Our target is a DUF306 domain-containing protein from Pseudoalteromonas luteoviolacea, or possibly one domain of it: MKKFLTFILILFTSFYSFSSTDISLISGKWDCSVRIEEGSFSSYFKIIDSYNVESYKFTSEGSVALKYKSTSIFEFEFQSQGTFTVEGGVFKPIFTEVDVELVSGDMLESELNKFKNDLLNSKRSYKTLKINNKERTVLDLTDNSESTCLKI

We start from this 92-residue minibinder: EDDDDDDGRDDRGEKAKKKLAKRFDKKIEEFFKKVEKAKPDKGDRKRYEKLLDKLKFLREQRKFFEKLFSSPGHPIMAALVFLIFYKLLEML

This is the structural model for those sequences.
């Protein structure tokens, strides 16, 4: 009967949607920005991640600012990209390109190059603790730190 | 023989953070000894007060690094911890 065929189609759609929903929840833009303040120190790390789950490519871009009282110690902007894998709930980004531009403060070329090289050589793995259409929480398996990013 | 490895976590990143914190604490201890040595020299109050201000600054830096060490897990943040640590040590 038509009802049995409709039930089978709904089941297949549900299974496909569940599997696709898991991948599609990662897709898009995420605000991973962090503000840290302590005493007269303040910092703002603007971090916007963008994931393409069909090509397994990502971008991560934003700015880093550190201040003491009213004085900017430094500020730089960054743009980066790379590839990622997801296996067994473990997310592994590989950076392939990193660009930085000093905005203010006194930063040596060697210091900015060290930041770029640390990212390009990064081999970190992240366990997904929670993901939905509003937030994504991961655990860094190297240092046990956690982050929560908000869907844009 | 490292038996602190667990099934869900890698504590080697925690050891790296602890090493940075110990290096910072050694700097604070060194400067605290300079402050103690300066106390008998009561004739140079401006020098003593500058040393106290520097010590206060170092302790604020240390608290800021404590928050930075517990900052969110992200590849960008992981690279920044070392950059910021060494950059702020240059302010000493």

Every structure and outcome here is a computed prediction, and none comes from an assay.

The site is a largely greasy surface formed by the target's strands, including I36, F41, F45, I47 and F78, and bordered by helical F115 and L119. Charged residues such as E38, E111, R124 and D143 line its rim. The binder lays helix 2 near the target's I36 and F41 and helix 3 between the strands and F115, with a loop joining the two. Helix 1 brushes the target's D143.

Round 1 tries I76F/A78Q in helix 3, and the pair is predicted to diminish binding. The binder's I76 sits among the target's I47, F78, F95 and L119; phenylalanine leaves I47 and reaches S60, S80 and F115. Glutamine at 78 replaces simple packing on the target's R124 with hydrogen bonds to R124, D140 and D143. The ring may be too bulky, but neither mutation is tested alone. We keep the start as the running best.

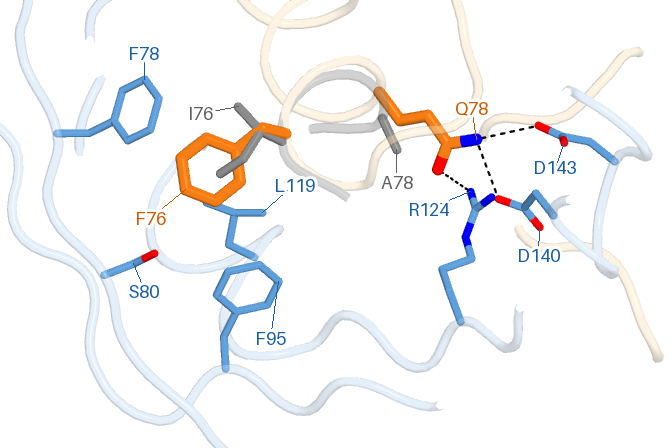
I76F/A78Q near the target's F78, F95, L119 and R124, with old side chains gray, new ones orange and target residues blue. Dashes in these pictures mark polar contacts in a single prediction; the description keeps to bonds found in a majority of the models.

Round 2, L80M, leaves predicted binding about the same. This helix 3 leucine lies against the target's F45, V64, F76 and F115. Methionine keeps those partners and adds F74, so another flexible, greasy side chain seems to serve equally well. Leucine stays.

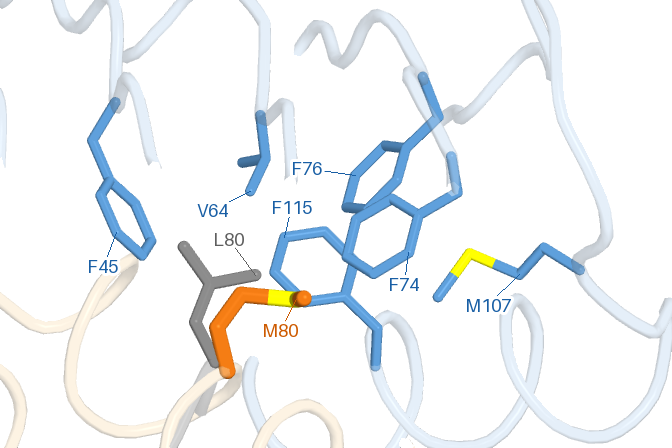
L80M among the target's F45, V64, F74, F76 and F115.

With A78E in round 3, the model sees no real change. Glutamate still packs on the target's R124 and adds a salt bridge, but it also approaches D140 and D143. Attraction and repulsion may cancel, and we keep alanine.

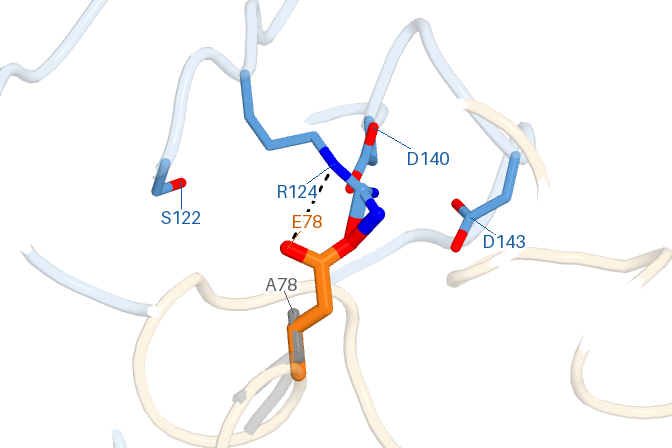
A78E beside the target's R124, D140 and D143.

Round 4 brings A79L, and the design is about as likely to bind, by the model. Alanine in helix 3 touches the target's F115 and L119, and leucine extends to D118. There appears to be room here but little reward for filling it, so alanine remains.

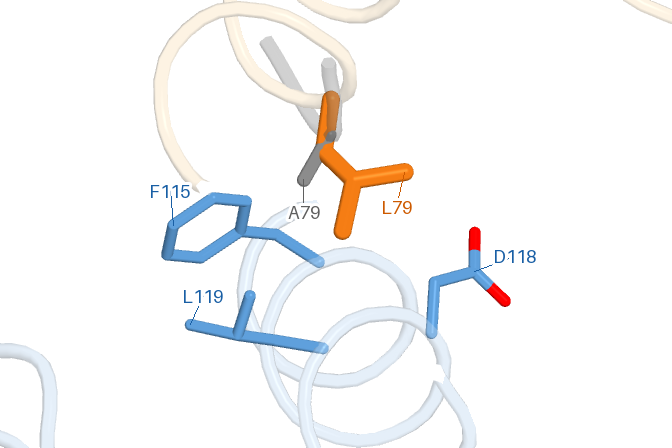
A79L against the target's F115, D118 and L119.

In round 5, G13L/K63R is predicted to make little difference. Position 13 in helix 1 goes from grazing the target's T142 and D143 to grazing R124. In helix 2, arginine adds a salt bridge to the target's E38, where lysine only packed. Exposed salt bridges compete with water, which may limit their value. Neither mutation is kept.

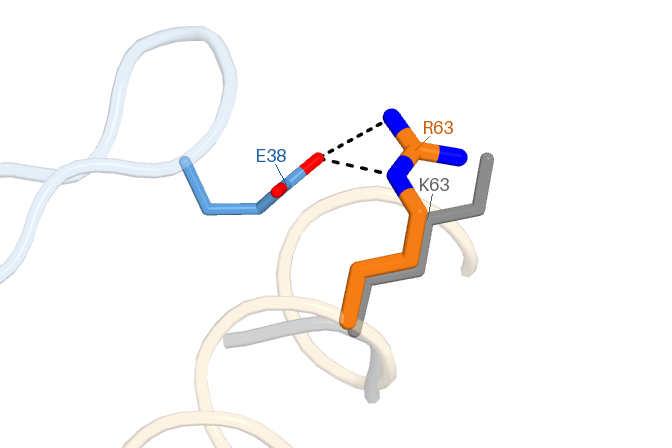
K63R next to the target's E38.

Round 6 combines E14A/L80M, and predicted binding holds steady. Alanine gives up helix 1's packing from E14 onto the target's D143, while methionine again reaches the target's F74. Since L80M alone is neutral, the E14 contact looks dispensable. The running best stands.

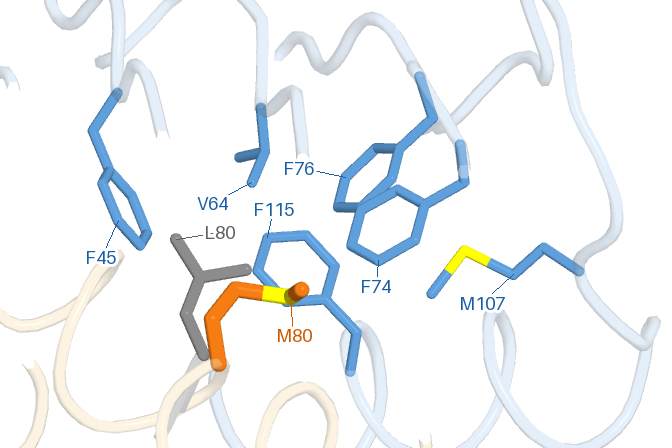
L80M, here in the E14A background, with the target's F45, F74, F76 and F115.

Round 7 gives us K67Y/L88K, which is less likely to bind, by the model. K67 in helix 2 has a salt bridge to the target's E38 and a hydrogen bond to the E37 backbone; tyrosine keeps only the packing on I36. In helix 3, L88 rests on the target's F41 and L66, whereas lysine finds no lasting partner. Either loss could matter, and we discard both mutations.

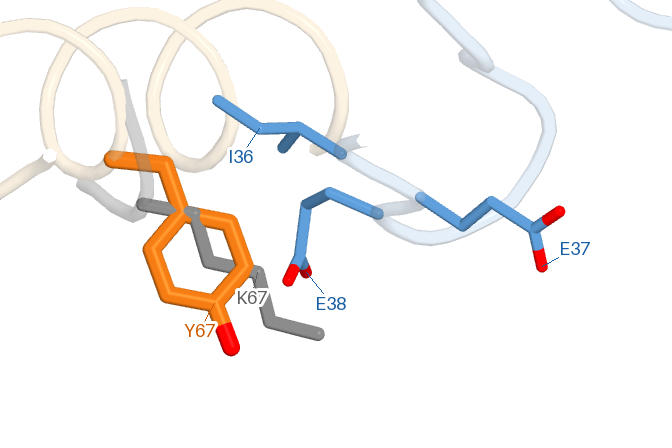
K67Y alongside the target's I36, E37 and E38.

R9Y/F64E, in round 8, is predicted to diminish binding sharply. Loop position 9 has no stable contact before or after. The binder's F64, however, nestles from helix 2 among the target's I36, E38, F41, S43 and L66, and glutamate abandons them for G39. Replacing a ring with a negative charge in a greasy hollow beside E38 is the likely cause, though it is not isolated. The pair is dropped.

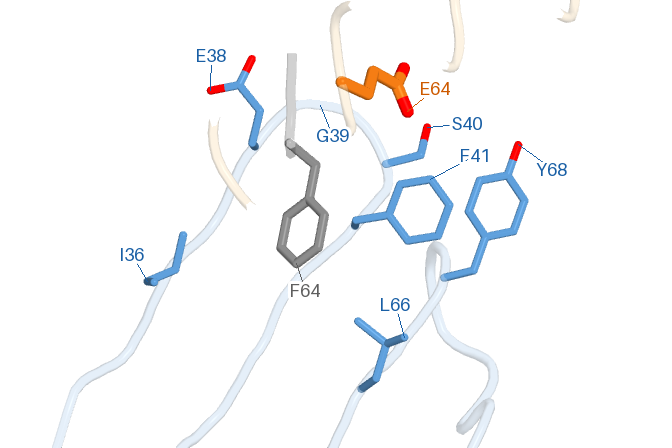
F64E near the target's I36, E38, G39, F41 and L66.

Round 9 tests F64Q/K87L, and by the model this design is far less likely to bind. It removes the same ring along with helix 3's K87, which packs on the target's F74 and M107, hydrogen bonds to the D106 backbone and pairs with E111. The variant has no reliable placement, so we cannot read new contacts or divide the blame. We stay with the start.

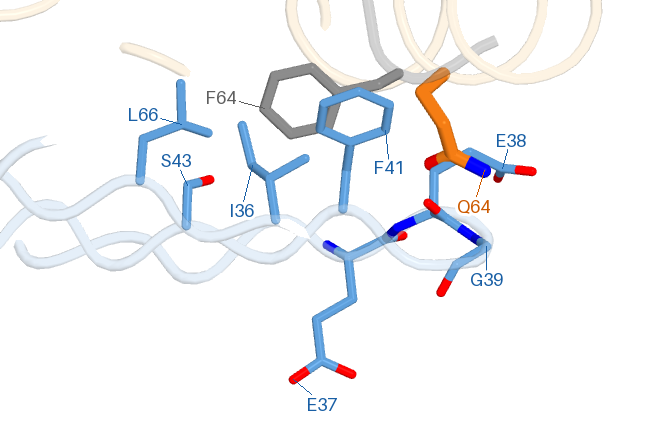
F64Q, laid onto the earlier design's pose, with the target's I36, E38, F41, S43 and L66.

For D11A in round 10, predicted binding is essentially unchanged. Neither side chain at this helix 1 position keeps a contact with the target, and the mutation is not adopted.

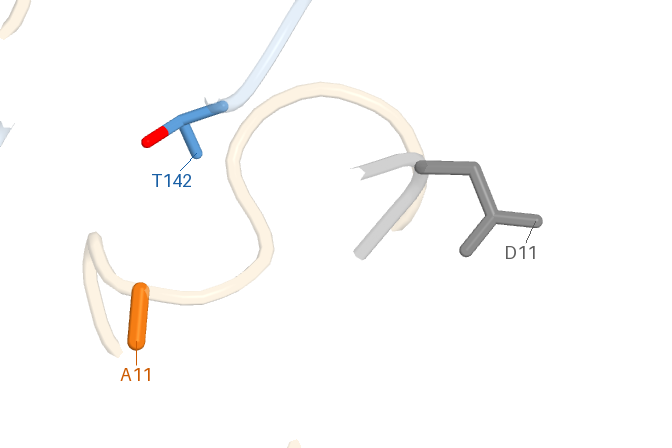
D11A near the target's T142, with the old binder laid onto the new pose.

Round 11, I76A/A79V, comes out about level in predicted binding. Alanine at 76 only skims the pocket around the target's I47 and F78, while valine at 79 adds D118 to the contacts with F115 and L119. Valine may compensate, or the pocket may not need filling. We keep the original residues.

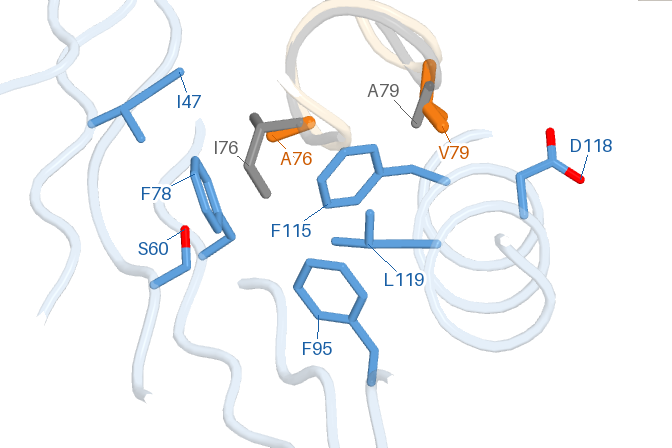
I76A/A79V with the target's I47, F78, F115, D118 and L119.

In round 12, G8A has no appreciable effect on predicted binding. Glycine and alanine both stay clear of the target in this early loop, and glycine is retained.

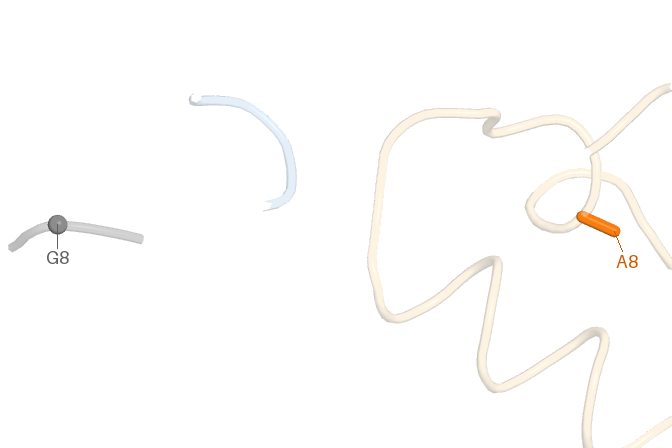
G8A, with the old binder laid onto the new pose and no target residue close enough to draw.

Round 13 makes Q61A, which is predicted to boost binding. Both glutamine and alanine pack from helix 2 on the target's F41. The neighboring binder residue E60 now gains a hydrogen bond to the target's S40. A small, helix-favoring side chain may let this stretch settle more snugly. This design becomes the running best.

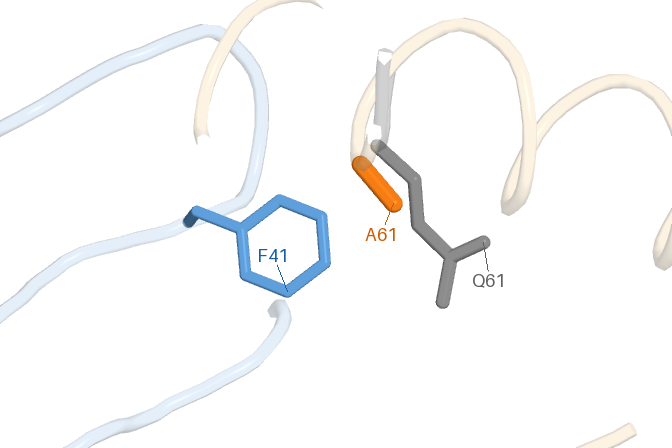
Q61A against the target's F41.

Round 14 adds E60P/A79P, and the result is much less likely to bind, by the model. Proline at 60 still touches the target's F41 but loses the hydrogen bonds to S40. Proline at 79 contacts the target's F115, D118 and L119, just as the tolerated leucine and valine do. Proline lacks a backbone hydrogen donor, so distortion of either helix is plausible. We carry forward Q61A alone.

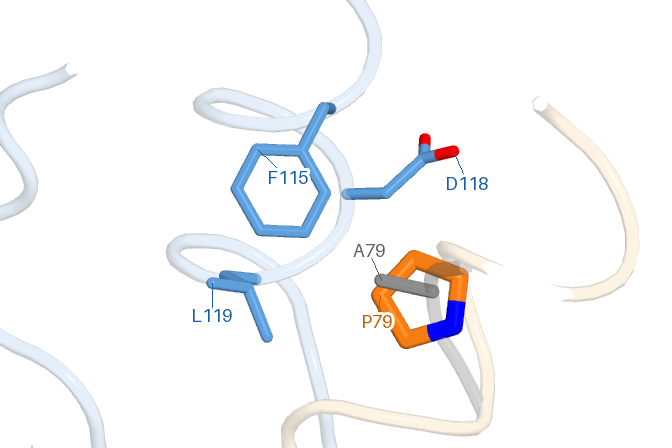
A79P beside the target's F115, D118 and L119.

With D3E/G8D in round 15, predicted binding barely moves. Both positions lie in the binder's opening loop and lack persistent target contacts before and after. Neither mutation is taken up.

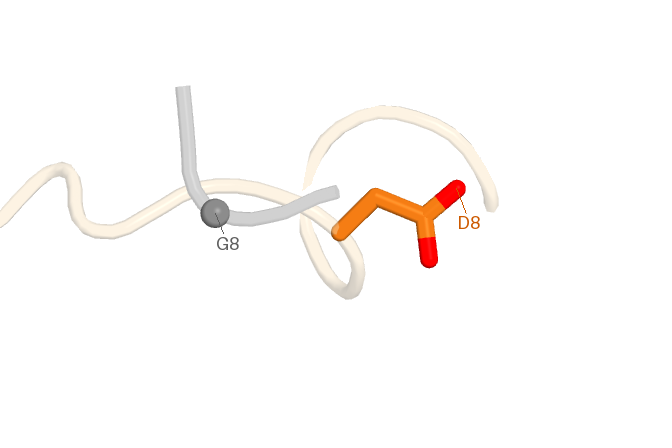
G8D, with the old binder laid onto the new pose and no target residue within drawing range.

Round 16 pairs E14A/I76V, and the model rates binding much as before. Alanine at 14 only grazes the target's T142 and D143. Valine at 76 loses the target's F95 but holds I47, F78, F115 and L119, again suggesting that this pocket accepts a smaller aliphatic residue. The running best is unchanged.

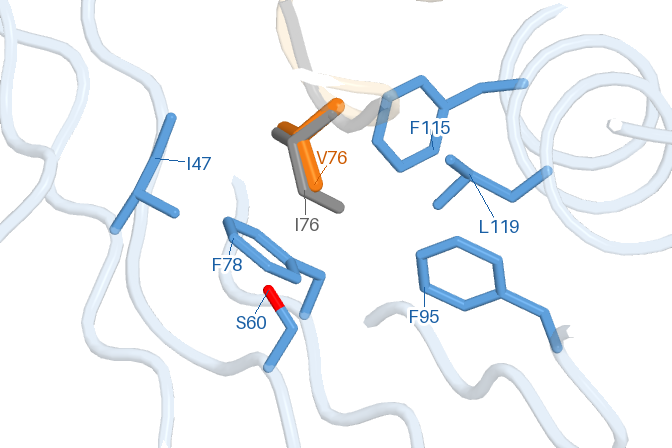
I76V among the target's I47, F78, F95, F115 and L119.

Round 17 introduces F64Y/P72R, and the model predicts a boost in binding. Tyrosine preserves the ring's packing, and its hydroxyl adds a hydrogen bond to the target's S43. In the connecting loop, proline now only skims the target's S145 and E146; arginine packs on S145 and D143, forming a salt bridge with D143 and a hydrogen bond to its backbone. This round cannot separate the two effects. Both mutations join Q61A in the running best.

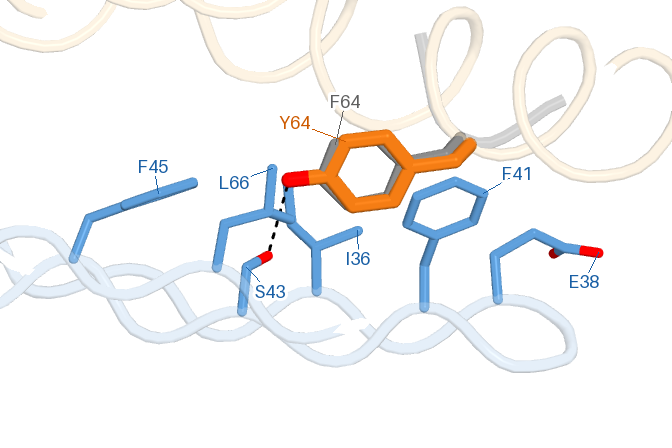
F64Y with the target's I36, E38, F41, S43 and L66.

In round 18, R72M leaves the design about equally likely to bind, by the model. Methionine loses the arginine's interactions with the target's D143 and just brushes S145 and E146. That suggests the salt bridge is optional and Y64 supplies much of the previous gain, although F64Y is never tested alone. Arginine stays.

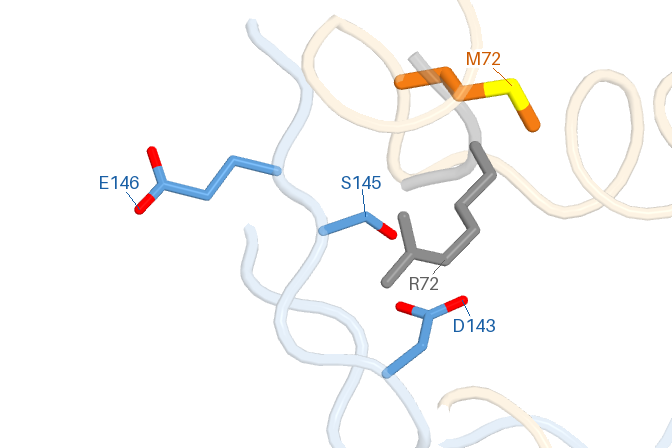
R72M near the target's D143, S145 and E146.

The best design overall carries Q61A/F64Y/P72R. It has a confidently modelled interface and is far more likely to bind than the start, by the model: EDDDDDDGRDDRGEKAKKKLAKRFDKKIEEFFKKVEKAKPDKGDRKRYEKLLDKLKFLREARKYFEKLFSSRGHPIMAALVFLIFYKLLEML

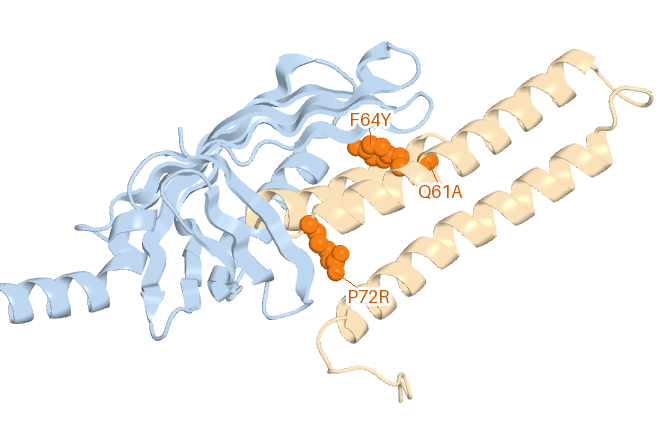
The final complex, with the target pale blue, the binder pale orange and side chains that differ from the start as orange spheres.

So what does this target want? The predictions favor an aromatic ring at binder position 64, among the target's I36, F41 and L66, with tyrosine also able to reach S43. They favor alanine at 61 against the target's F41, next to an E60 that bonds to S40. Helix 3 should present a greasy face: a modest aliphatic residue at 76, alanine, valine or leucine at 79, and leucine or methionine at 80. The binder's K67 and K87, paired with the target's E38 and E111, look worth keeping, as does L88, though each is changed only alongside another mutation.

Extra salt bridges from binder positions 63, 72 and 78 show no clear predicted benefit, nor do the changes tried in the opening loop and helix 1. The predictions argue against replacing the ring at 64 with glutamate or glutamine, against putting prolines into the contacting helices and, more tentatively, against a bulky ring at 76.